# Mutating a minibinder against cellular retinoic acid-binding protein 1

The target is cellular retinoic acid-binding protein 1, an intracellular carrier of retinoic acid, here from the fish group Clupeocephala.

Target sequence: MVDAFCGTWKLVDSQNFDEYMKALGVGFATRQVGNVTKPTVVIEQDGDKVVLKTQSTFRNTEVSAKLGEEFDETTPDDRHVKSTFSMEGDTFVQVQKWDGKETKFVREIKDGKLVATVTFEGVQAVRIYEKA

Starting binder, 76 residues: DVLRRFRRRFRRRLPEVSESDFRIYFRLYLRFYEAVRKYDSEDEAIDAFVFIASFFETVEEAVRFFDKLIRVIESQ

In silico complex, binder last:
Amino acid sequence: MVDAFCGTWKLVDSQNFDEYMKALGVGFATRQVGNVTKPTVVIEQDGDKVVLKTQSTFRNTEVSAKLGEEFDETTPDDRHVKSTFSMEGDTFVQVQKWDGKETKFVREIKDGKLVATVTFEGVQAVRIYEKA
Amino acid sequence: DVLRRFRRRFRRRLPEVSESDFRIYFRLYLRFYEAVRKYDSEDEAIDAFVFIASFFETVEEAVRFFDKLIRVIESQ
Repeated sequence: MVDAFCGTWKLVDSQNFDEYMKALGVGFATRQVGNVTKPTVVIEQDGDKVVLKTQSTFRNTEVSAKLGEEFDETTPDDRHVKSTFSMEGDTFVQVQKWDGKETKFVREIKDGKLVATVTFEGVQAVRIYEKA
Repeated sequence: DVLRRFRRRFRRRLPEVSESDFRIYFRLYLRFYEAVRKYDSEDEAIDAFVFIASFFETVEEAVRFFDKLIRVIESQ
């Protein structure tokens, strides 16, 4: 259930994120922004919609959609993608598609922490958030 | 020539910035470019700088962020 993911989560650890961004084609300077930024992720339910907000000193974003419903999203690295939220077992999954490419976000709760695993073309990063 | 190219791209994104603040941004860009030049072309560096700068409300906020960013780049 998405309920377990609801809350305010602050980034406390990031593994291999530079390589993930490089695989996405993100330029050097922009990758350095991603490497130093510790965003806060807010996950909420609004009726049958999931609201996902990302907040940082650099950029704030918000998306809202029903599970299974495709929505448009502009990413912090300025990609214009089609996104879908879903639940796969106990994991909260997001798939972004653009230009025939795809990246997947698998979110799970481990020991009270939000663990987001992001994958693009075999390159995987893990970002760990604690409840604020 | 670099000043002219920087000013054109900077003013396209940030047209309301005072000339005094613009000069601060340009000096900051020069420090930024020295940090990234072995990774990026000058054109890429200008575009990245202006894009990042566009998300700050004041030049002071931008300076604080770029100071941190440049230190991280230089430590690599």

The target's site has a helical part, with Phe28, Ala29, Thr30, Gln32, Val33 and Val36, preceded by Gly27. Two further stretches complete it: the loop of Thr57, Phe58 and Arg59, and the acidic run of Pro76, Asp77 and Asp78.

All structures and binding effects here are model predictions, so experiments might show something different. Each design is made from the running best, initially the starting binder, and compared with it.

## Design 1: asparagine in place of Glu16, lysine in place of Glu61, leucine in place of Gln76

All told, this triple variant is predicted to bind the target more strongly. At the binder's C-terminus, Gln76 hydrogen-bonds to target Gln32, whereas Leu76 lies against target Phe28, a natural partner for a nonpolar side chain. Binder positions 16, in a loop, and 61, in helix 4, have no steady target contact before or after, though both lose a negative charge. The mutations arrive together, so none can be credited alone. All three carry forward in the new running best.

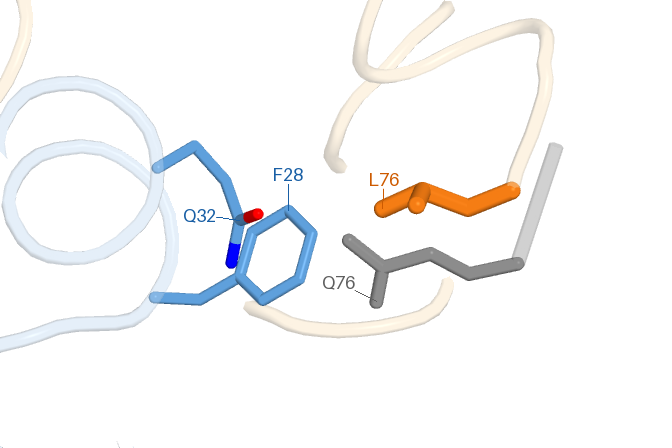
Leucine in place of Gln76, with the old side chain gray, the new one orange, and target Phe28 and Gln32 blue. Each close-up shows one of several predicted models, with close polar atoms joined by dashes; the discussion ignores those that don't recur across predictions.

## Design 2: serine in place of Phe32

Predicted affinity for the Ser32 variant goes down sharply. Phe32, in binder helix 2, rests on target Ala29; with serine, the binder cannot be placed reliably on the target. A small polar group probably cannot fill the space the ring leaves. Phe32 stays.

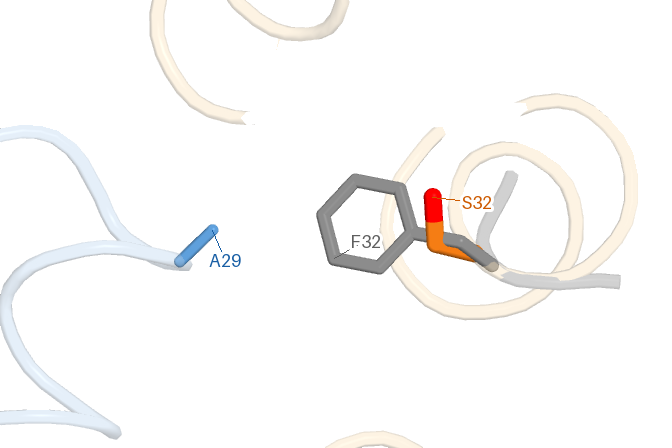
Serine in place of Phe32, with target Ala29.

## Design 3: valine in place of Arg13, leucine in place of Phe32, methionine in place of Ile73

The model suggests that these mutations leave affinity far lower than before. In the running best, Arg13 in helix 1 forms a salt bridge with target Asp78, Phe32 covers target Ala29, and Ile73 in helix 4 meets target Phe28 and Gln32. The variant has no dependable bound structure. Lost charge pairing or altered nonpolar shapes could be responsible, and all three mutations are dropped.

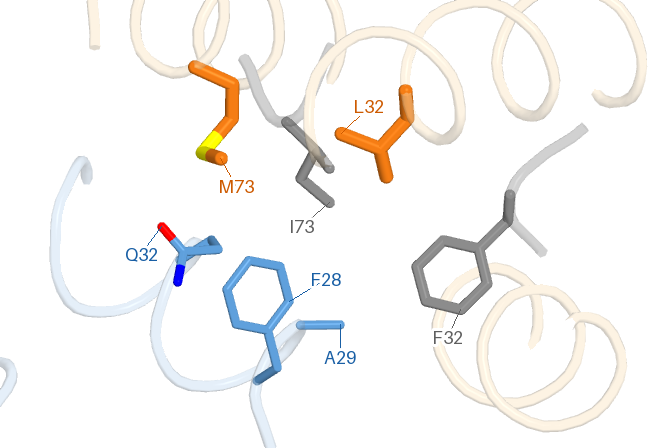
Methionine in place of Ile73 and leucine in place of Phe32, with target Phe28, Ala29 and Gln32.

## Design 4: asparagine in place of Phe56

Carrying Asn56, the binder is about unchanged in predicted binding relative to the running best. Phe56, in a binder loop, leans on target Phe58, while asparagine only grazes target Thr57. This aromatic contact appears dispensable, but without a gain the mutation is not kept.

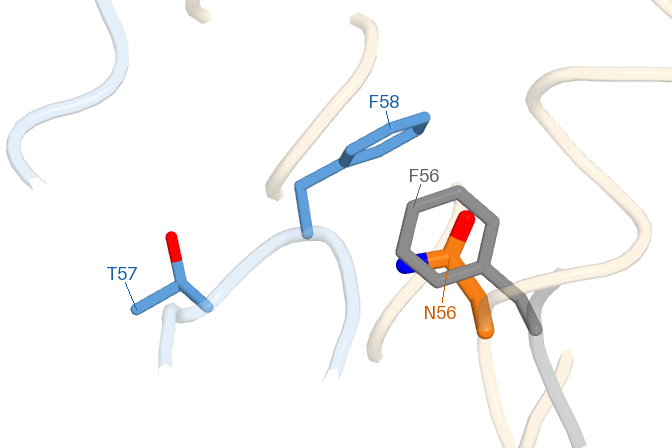
Asparagine in place of Phe56, with target Thr57 and Phe58.

## Design 5: lysine in place of Phe51

All told, the Lys51 variant is predicted to bind more weakly. Phe51, in binder helix 3, spreads across target Pro76, Asp77 and Asp78. Lysine trades that coverage for a salt bridge with Asp78. The charges match, but a flexible ion pair competing with water may be worth less than the broad face of a ring. Phe51 stays.

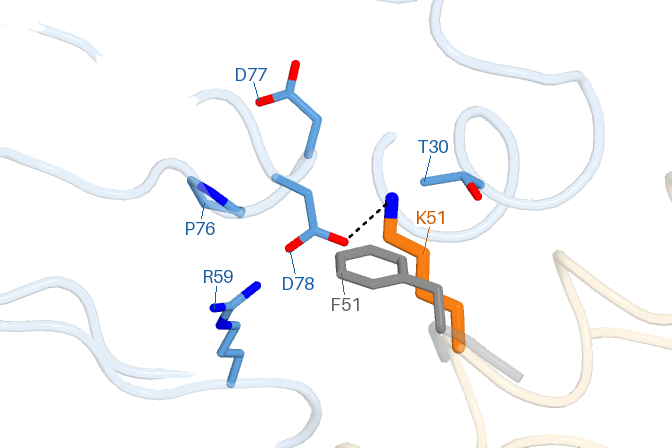
Lysine in place of Phe51, with target Thr30, Arg59, Pro76, Asp77 and Asp78.

## Design 6: tryptophan in place of Tyr39, glutamate in place of Ala48, tyrosine in place of Phe56

Predicted affinity for this variant falls steeply. Ala48, in binder helix 3, only brushes target Ala29 and Thr30. Glutamate there contacts target Gly27 and Ala29, and hydrogen-bonds to the backbone of Phe28, Ala29 and Thr30 and to the Thr30 side chain.

Elsewhere, packing suffers. Trp39 in binder helix 2 loses the contact that tyrosine makes with target Phe28, Tyr56 keeps only a faint touch on target Phe58, and the binder's unmutated Ile52 comes away from target Val33. These losses may outweigh the new hydrogen bonds, though no single mutation can be blamed. None is kept.

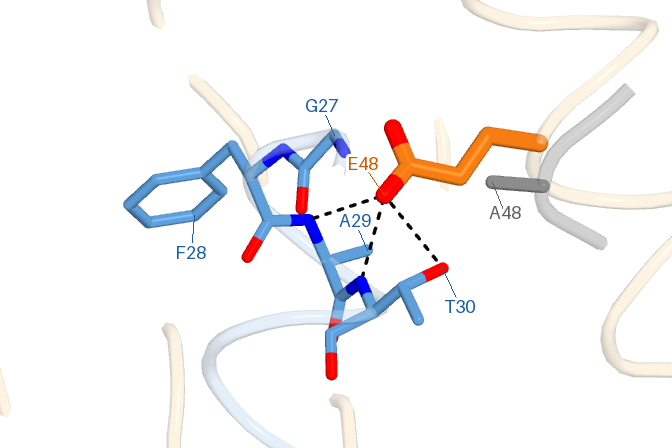
Glutamate in place of Ala48, with target Gly27, Phe28, Ala29 and Thr30.

## Design 7: valine in place of Phe32

The model suggests that Val32 leaves affinity much lower than before. Without the ring that meets target Ala29, there is again no trustworthy bound arrangement. Valine is nonpolar and fares like serine, so hydrophobicity alone seems insufficient. The ring's size or shape probably matters, either at the interface or within the binder's fold. Phe32 is retained.

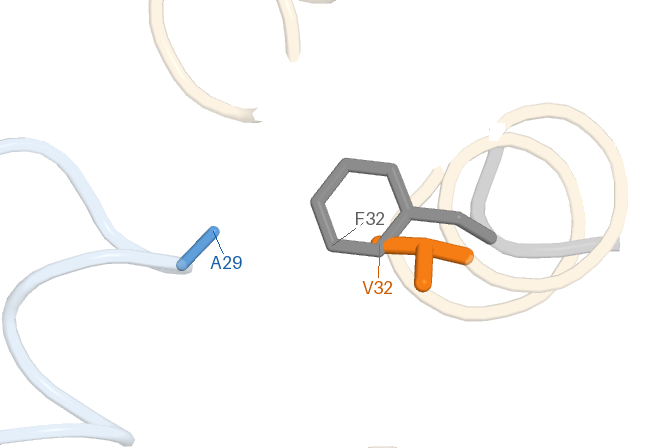
Valine in place of Phe32, with target Ala29.

## Design 8: tyrosine in place of Phe55

Carrying Tyr55, the binder is essentially level with the running best in computed binding. Phe55, in binder helix 3, sits against target Phe58 and Arg59. Tyrosine keeps both contacts and adds a hydrogen bond to Arg59, which may only repay the cost of taking its hydroxyl out of water. The running best stands.

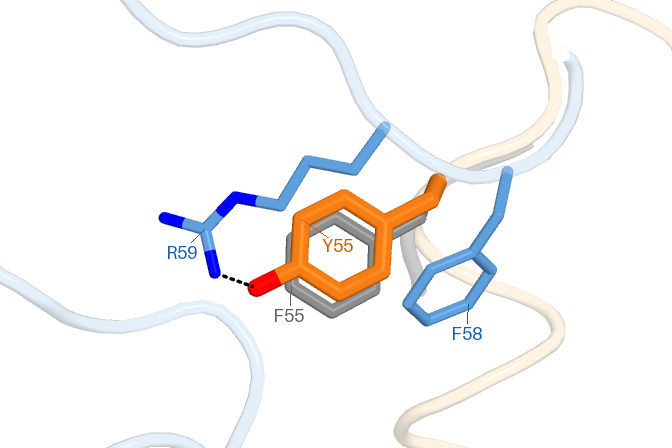
Tyrosine in place of Phe55, with target Phe58 and Arg59.

## Design 9: isoleucine in place of Phe32 and of Phe65, tyrosine in place of Ile73

All told, this variant is expected to bind far more weakly. In the running best, Phe32 meets target Ala29, Phe65 in helix 4 spans target Val33 and Phe58, and Ile73 touches target Phe28 and Gln32. After mutation, the binder's placement is uncertain. Losing Phe32 could be enough, given the serine and valine results, but the effects cannot be separated. All three mutations are discarded.

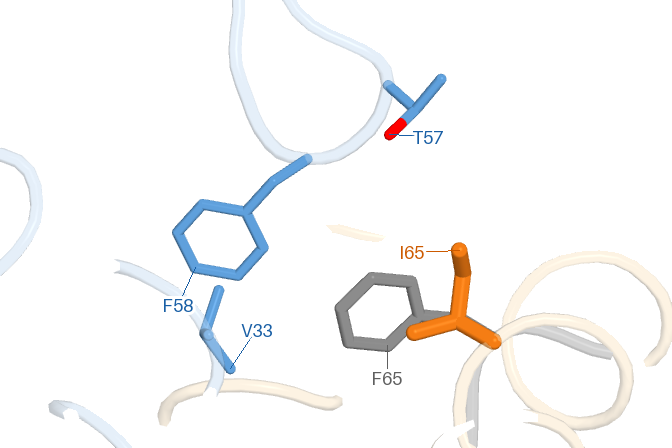
Isoleucine in place of Phe65, laid onto the earlier design's pose, with target Val33, Thr57 and Phe58.

## Design 10: tryptophan in place of Leu69

Predicted affinity for the Trp69 variant goes down a long way. Leu69, in binder helix 4, fits against target Gln32 and Val33, and with tryptophan no convincing complex emerges. The indole is plausibly too bulky for the space between these helices. Leu69 stays.

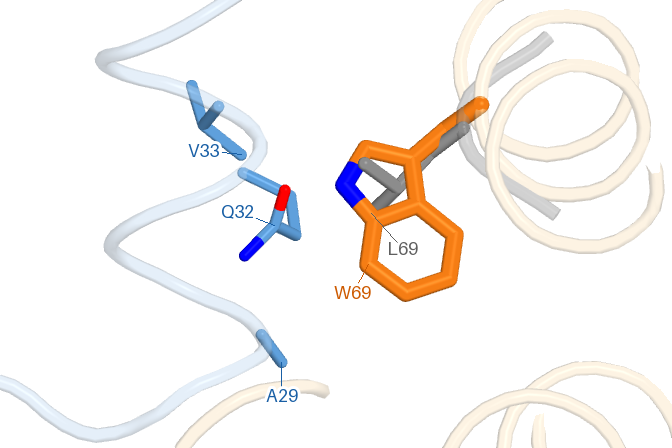
Tryptophan in place of Leu69, with target Ala29, Gln32 and Val33.

## Design 11: asparagine in place of Phe55

The model suggests that Asn55 leaves affinity higher than before. Asparagine keeps the contact with target Phe58, and it hydrogen-bonds to target Arg59 where phenylalanine simply lies against it. Tyrosine also offers such a bond without a gain, so the bond alone is an incomplete explanation. A compact polar group may sit more comfortably beside the arginine than a ring does. This design becomes the running best.

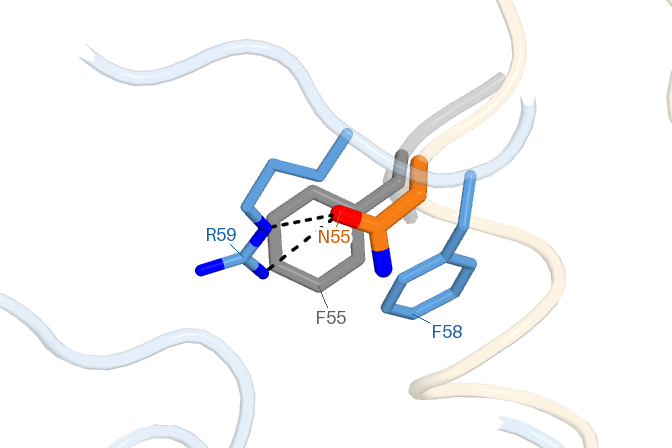
Asparagine in place of Phe55, with target Phe58 and Arg59.

## Design 12: glutamine in place of Leu76

Carrying Gln76 again, the binder is about unchanged in predicted binding. The reversal gives up leucine's contact with target Phe28 and restores the hydrogen bond to target Gln32. The two interactions appear interchangeable here, which cautions against crediting leucine for the gain in design 1; the contacts leave that gain unexplained. Leu76 remains.

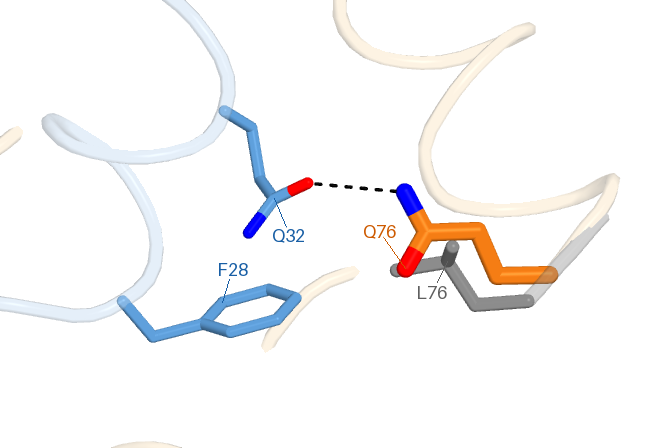
Glutamine in place of Leu76, with target Phe28 and Gln32.

## Design 13: arginine in place of Asn55

All told, the Arg55 variant binds much more weakly in the model. Contact with target Phe58 persists, but the hydrogen bond to target Arg59 gives way to two positive charges close together. Repulsion is the likely cause, perhaps compounded by the longer side chain. Asn55 stays.

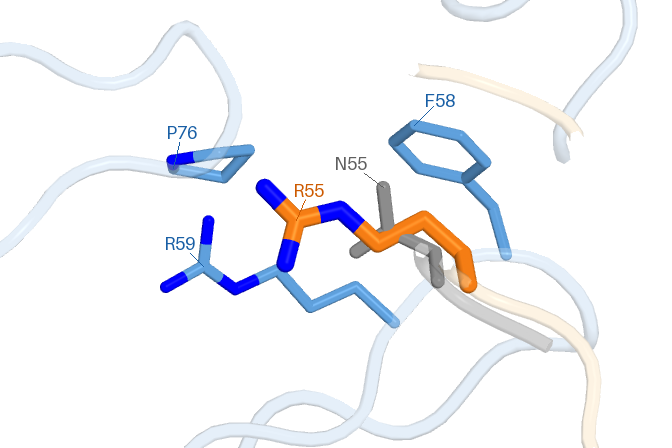
Arginine in place of Asn55, with target Phe58, Arg59 and Pro76.

## Design 14: leucine in place of Asp40

Predicted affinity for the Leu40 variant drops heavily. Asp40, in the loop after binder helix 2, lightly touches target Phe28 and Ala29, while leucine just skims Phe28. The change also spreads: binder Phe32, Val36 and Phe51 lose their contacts with target Ala29, Phe28 and Asp78 respectively, and binder Phe65 and Lys68 pick up target Val36. This suggests that the binder shifts into a poorer fit without the acidic group. The mutation is dropped.

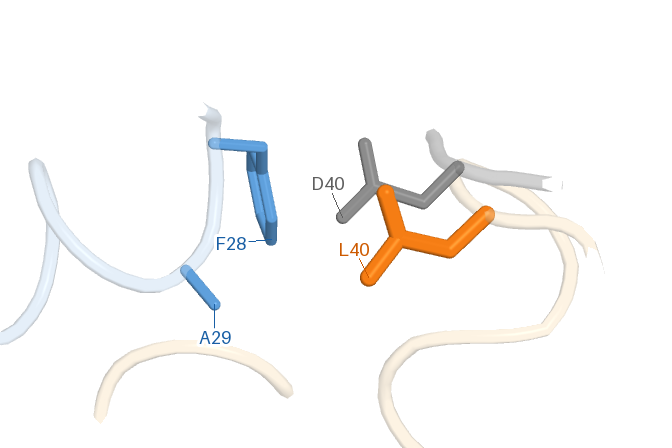
Leucine in place of Asp40, with target Phe28 and Ala29.

## Design 15: glutamate in place of Asp40

The model suggests that Glu40 raises affinity for the target. Where aspartate hardly reaches, glutamate hydrogen-bonds to the backbone of target Phe28 and Ala29 and also lies along Phe28. These residues begin a helix, where exposed backbone NH groups generally welcome a carboxylate. The extra methylene probably supplies the reach to cap that helix end. Glu40 joins the running best.

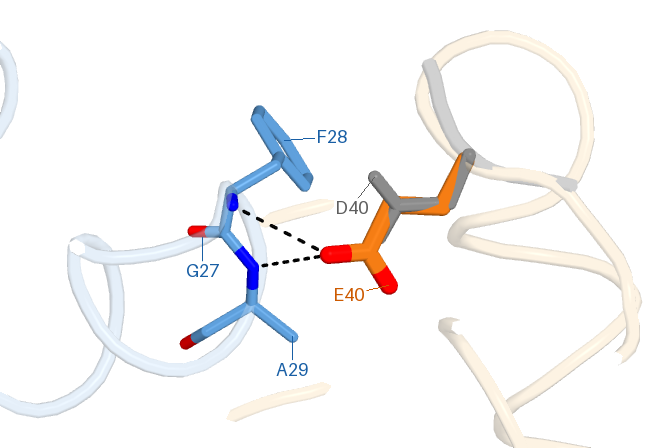
Glutamate in place of Asp40, with target Gly27, Phe28 and Ala29.

## Design 16: phenylalanine in place of Val36, leucine in place of Glu40, serine in place of Phe65

Carrying these mutations, the binder is severely impaired in predicted binding relative to the running best. Beforehand, binder Val36 in helix 2 touches target Phe28, Glu40 bonds to the target backbone, and Phe65 bridges target Val33 and Phe58. The variant yields no reliable complex. Crowding at 36, lost hydrogen bonds at 40 and lost nonpolar surface at 65 could each contribute. None is kept.

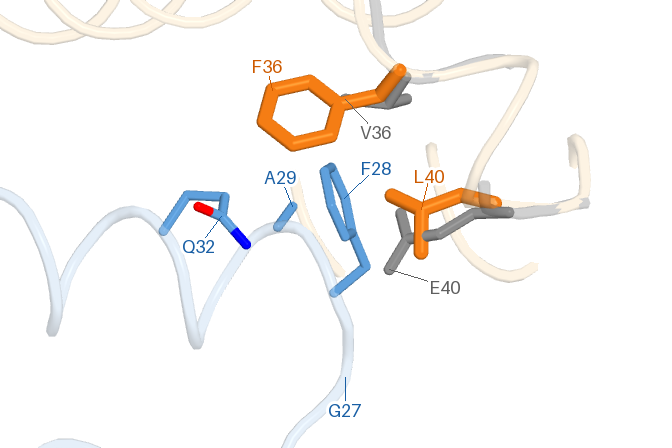
Leucine in place of Glu40 and phenylalanine in place of binder Val36, laid onto the earlier design's pose, with target Gly27, Phe28, Ala29 and Gln32.

## The final design

The best design overall is design 15, which is predicted to bind far more strongly than the start, with a confidently modelled interface. It carries Asn16, Glu40, Asn55, Lys61 and Leu76.

Final sequence: DVLRRFRRRFRRRLPNVSESDFRIYFRLYLRFYEAVRKYESEDEAIDAFVFIASNFETVEKAVRFFDKLIRVIESL

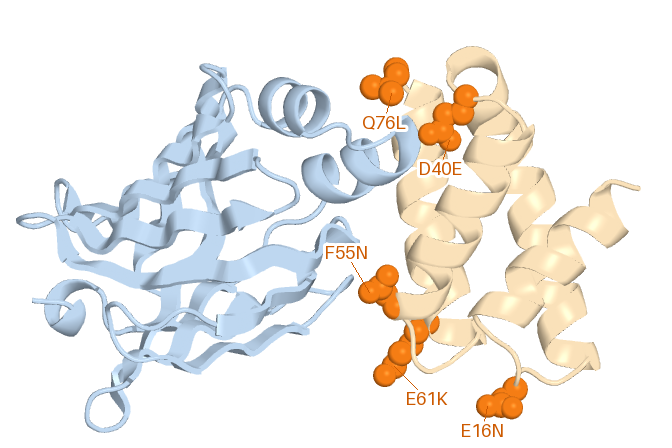
The whole final complex, with the target pale blue, the binder pale orange, and side chains that differ from the start as orange spheres.

## What this target wants from a binder

The predictions favor a closely fitted nonpolar face over the target's helix. Binder Val36, Tyr39 and Ile73 gather around target Phe28, Ile52 and Phe65 span target Val33 and Phe58, and Val72 meets target Val36, though none of these is tested alone, nor is the salt bridge from binder Arg13 to target Asp78. Single mutations support phenylalanine at binder position 32, leucine over tryptophan at 69, and phenylalanine over lysine at 51.

Among polar groups, the predictions favor glutamate at binder position 40, long enough to reach the start of the target helix, and a small neutral amide at 55, beside target Phe58 and Arg59. The Asn55 hydrogen bond is not seen in the final complex, so fit may matter more than that bond. Binder positions 56 and 76 tolerate the polar replacements tried singly.

The predictions argue against shrinking binder Phe32, adding bulk at 69, making 40 nonpolar, or putting a positive charge beside target Arg59. A new hydrogen bond or salt bridge does not by itself improve predicted binding, and has to be weighed against any packing lost with it.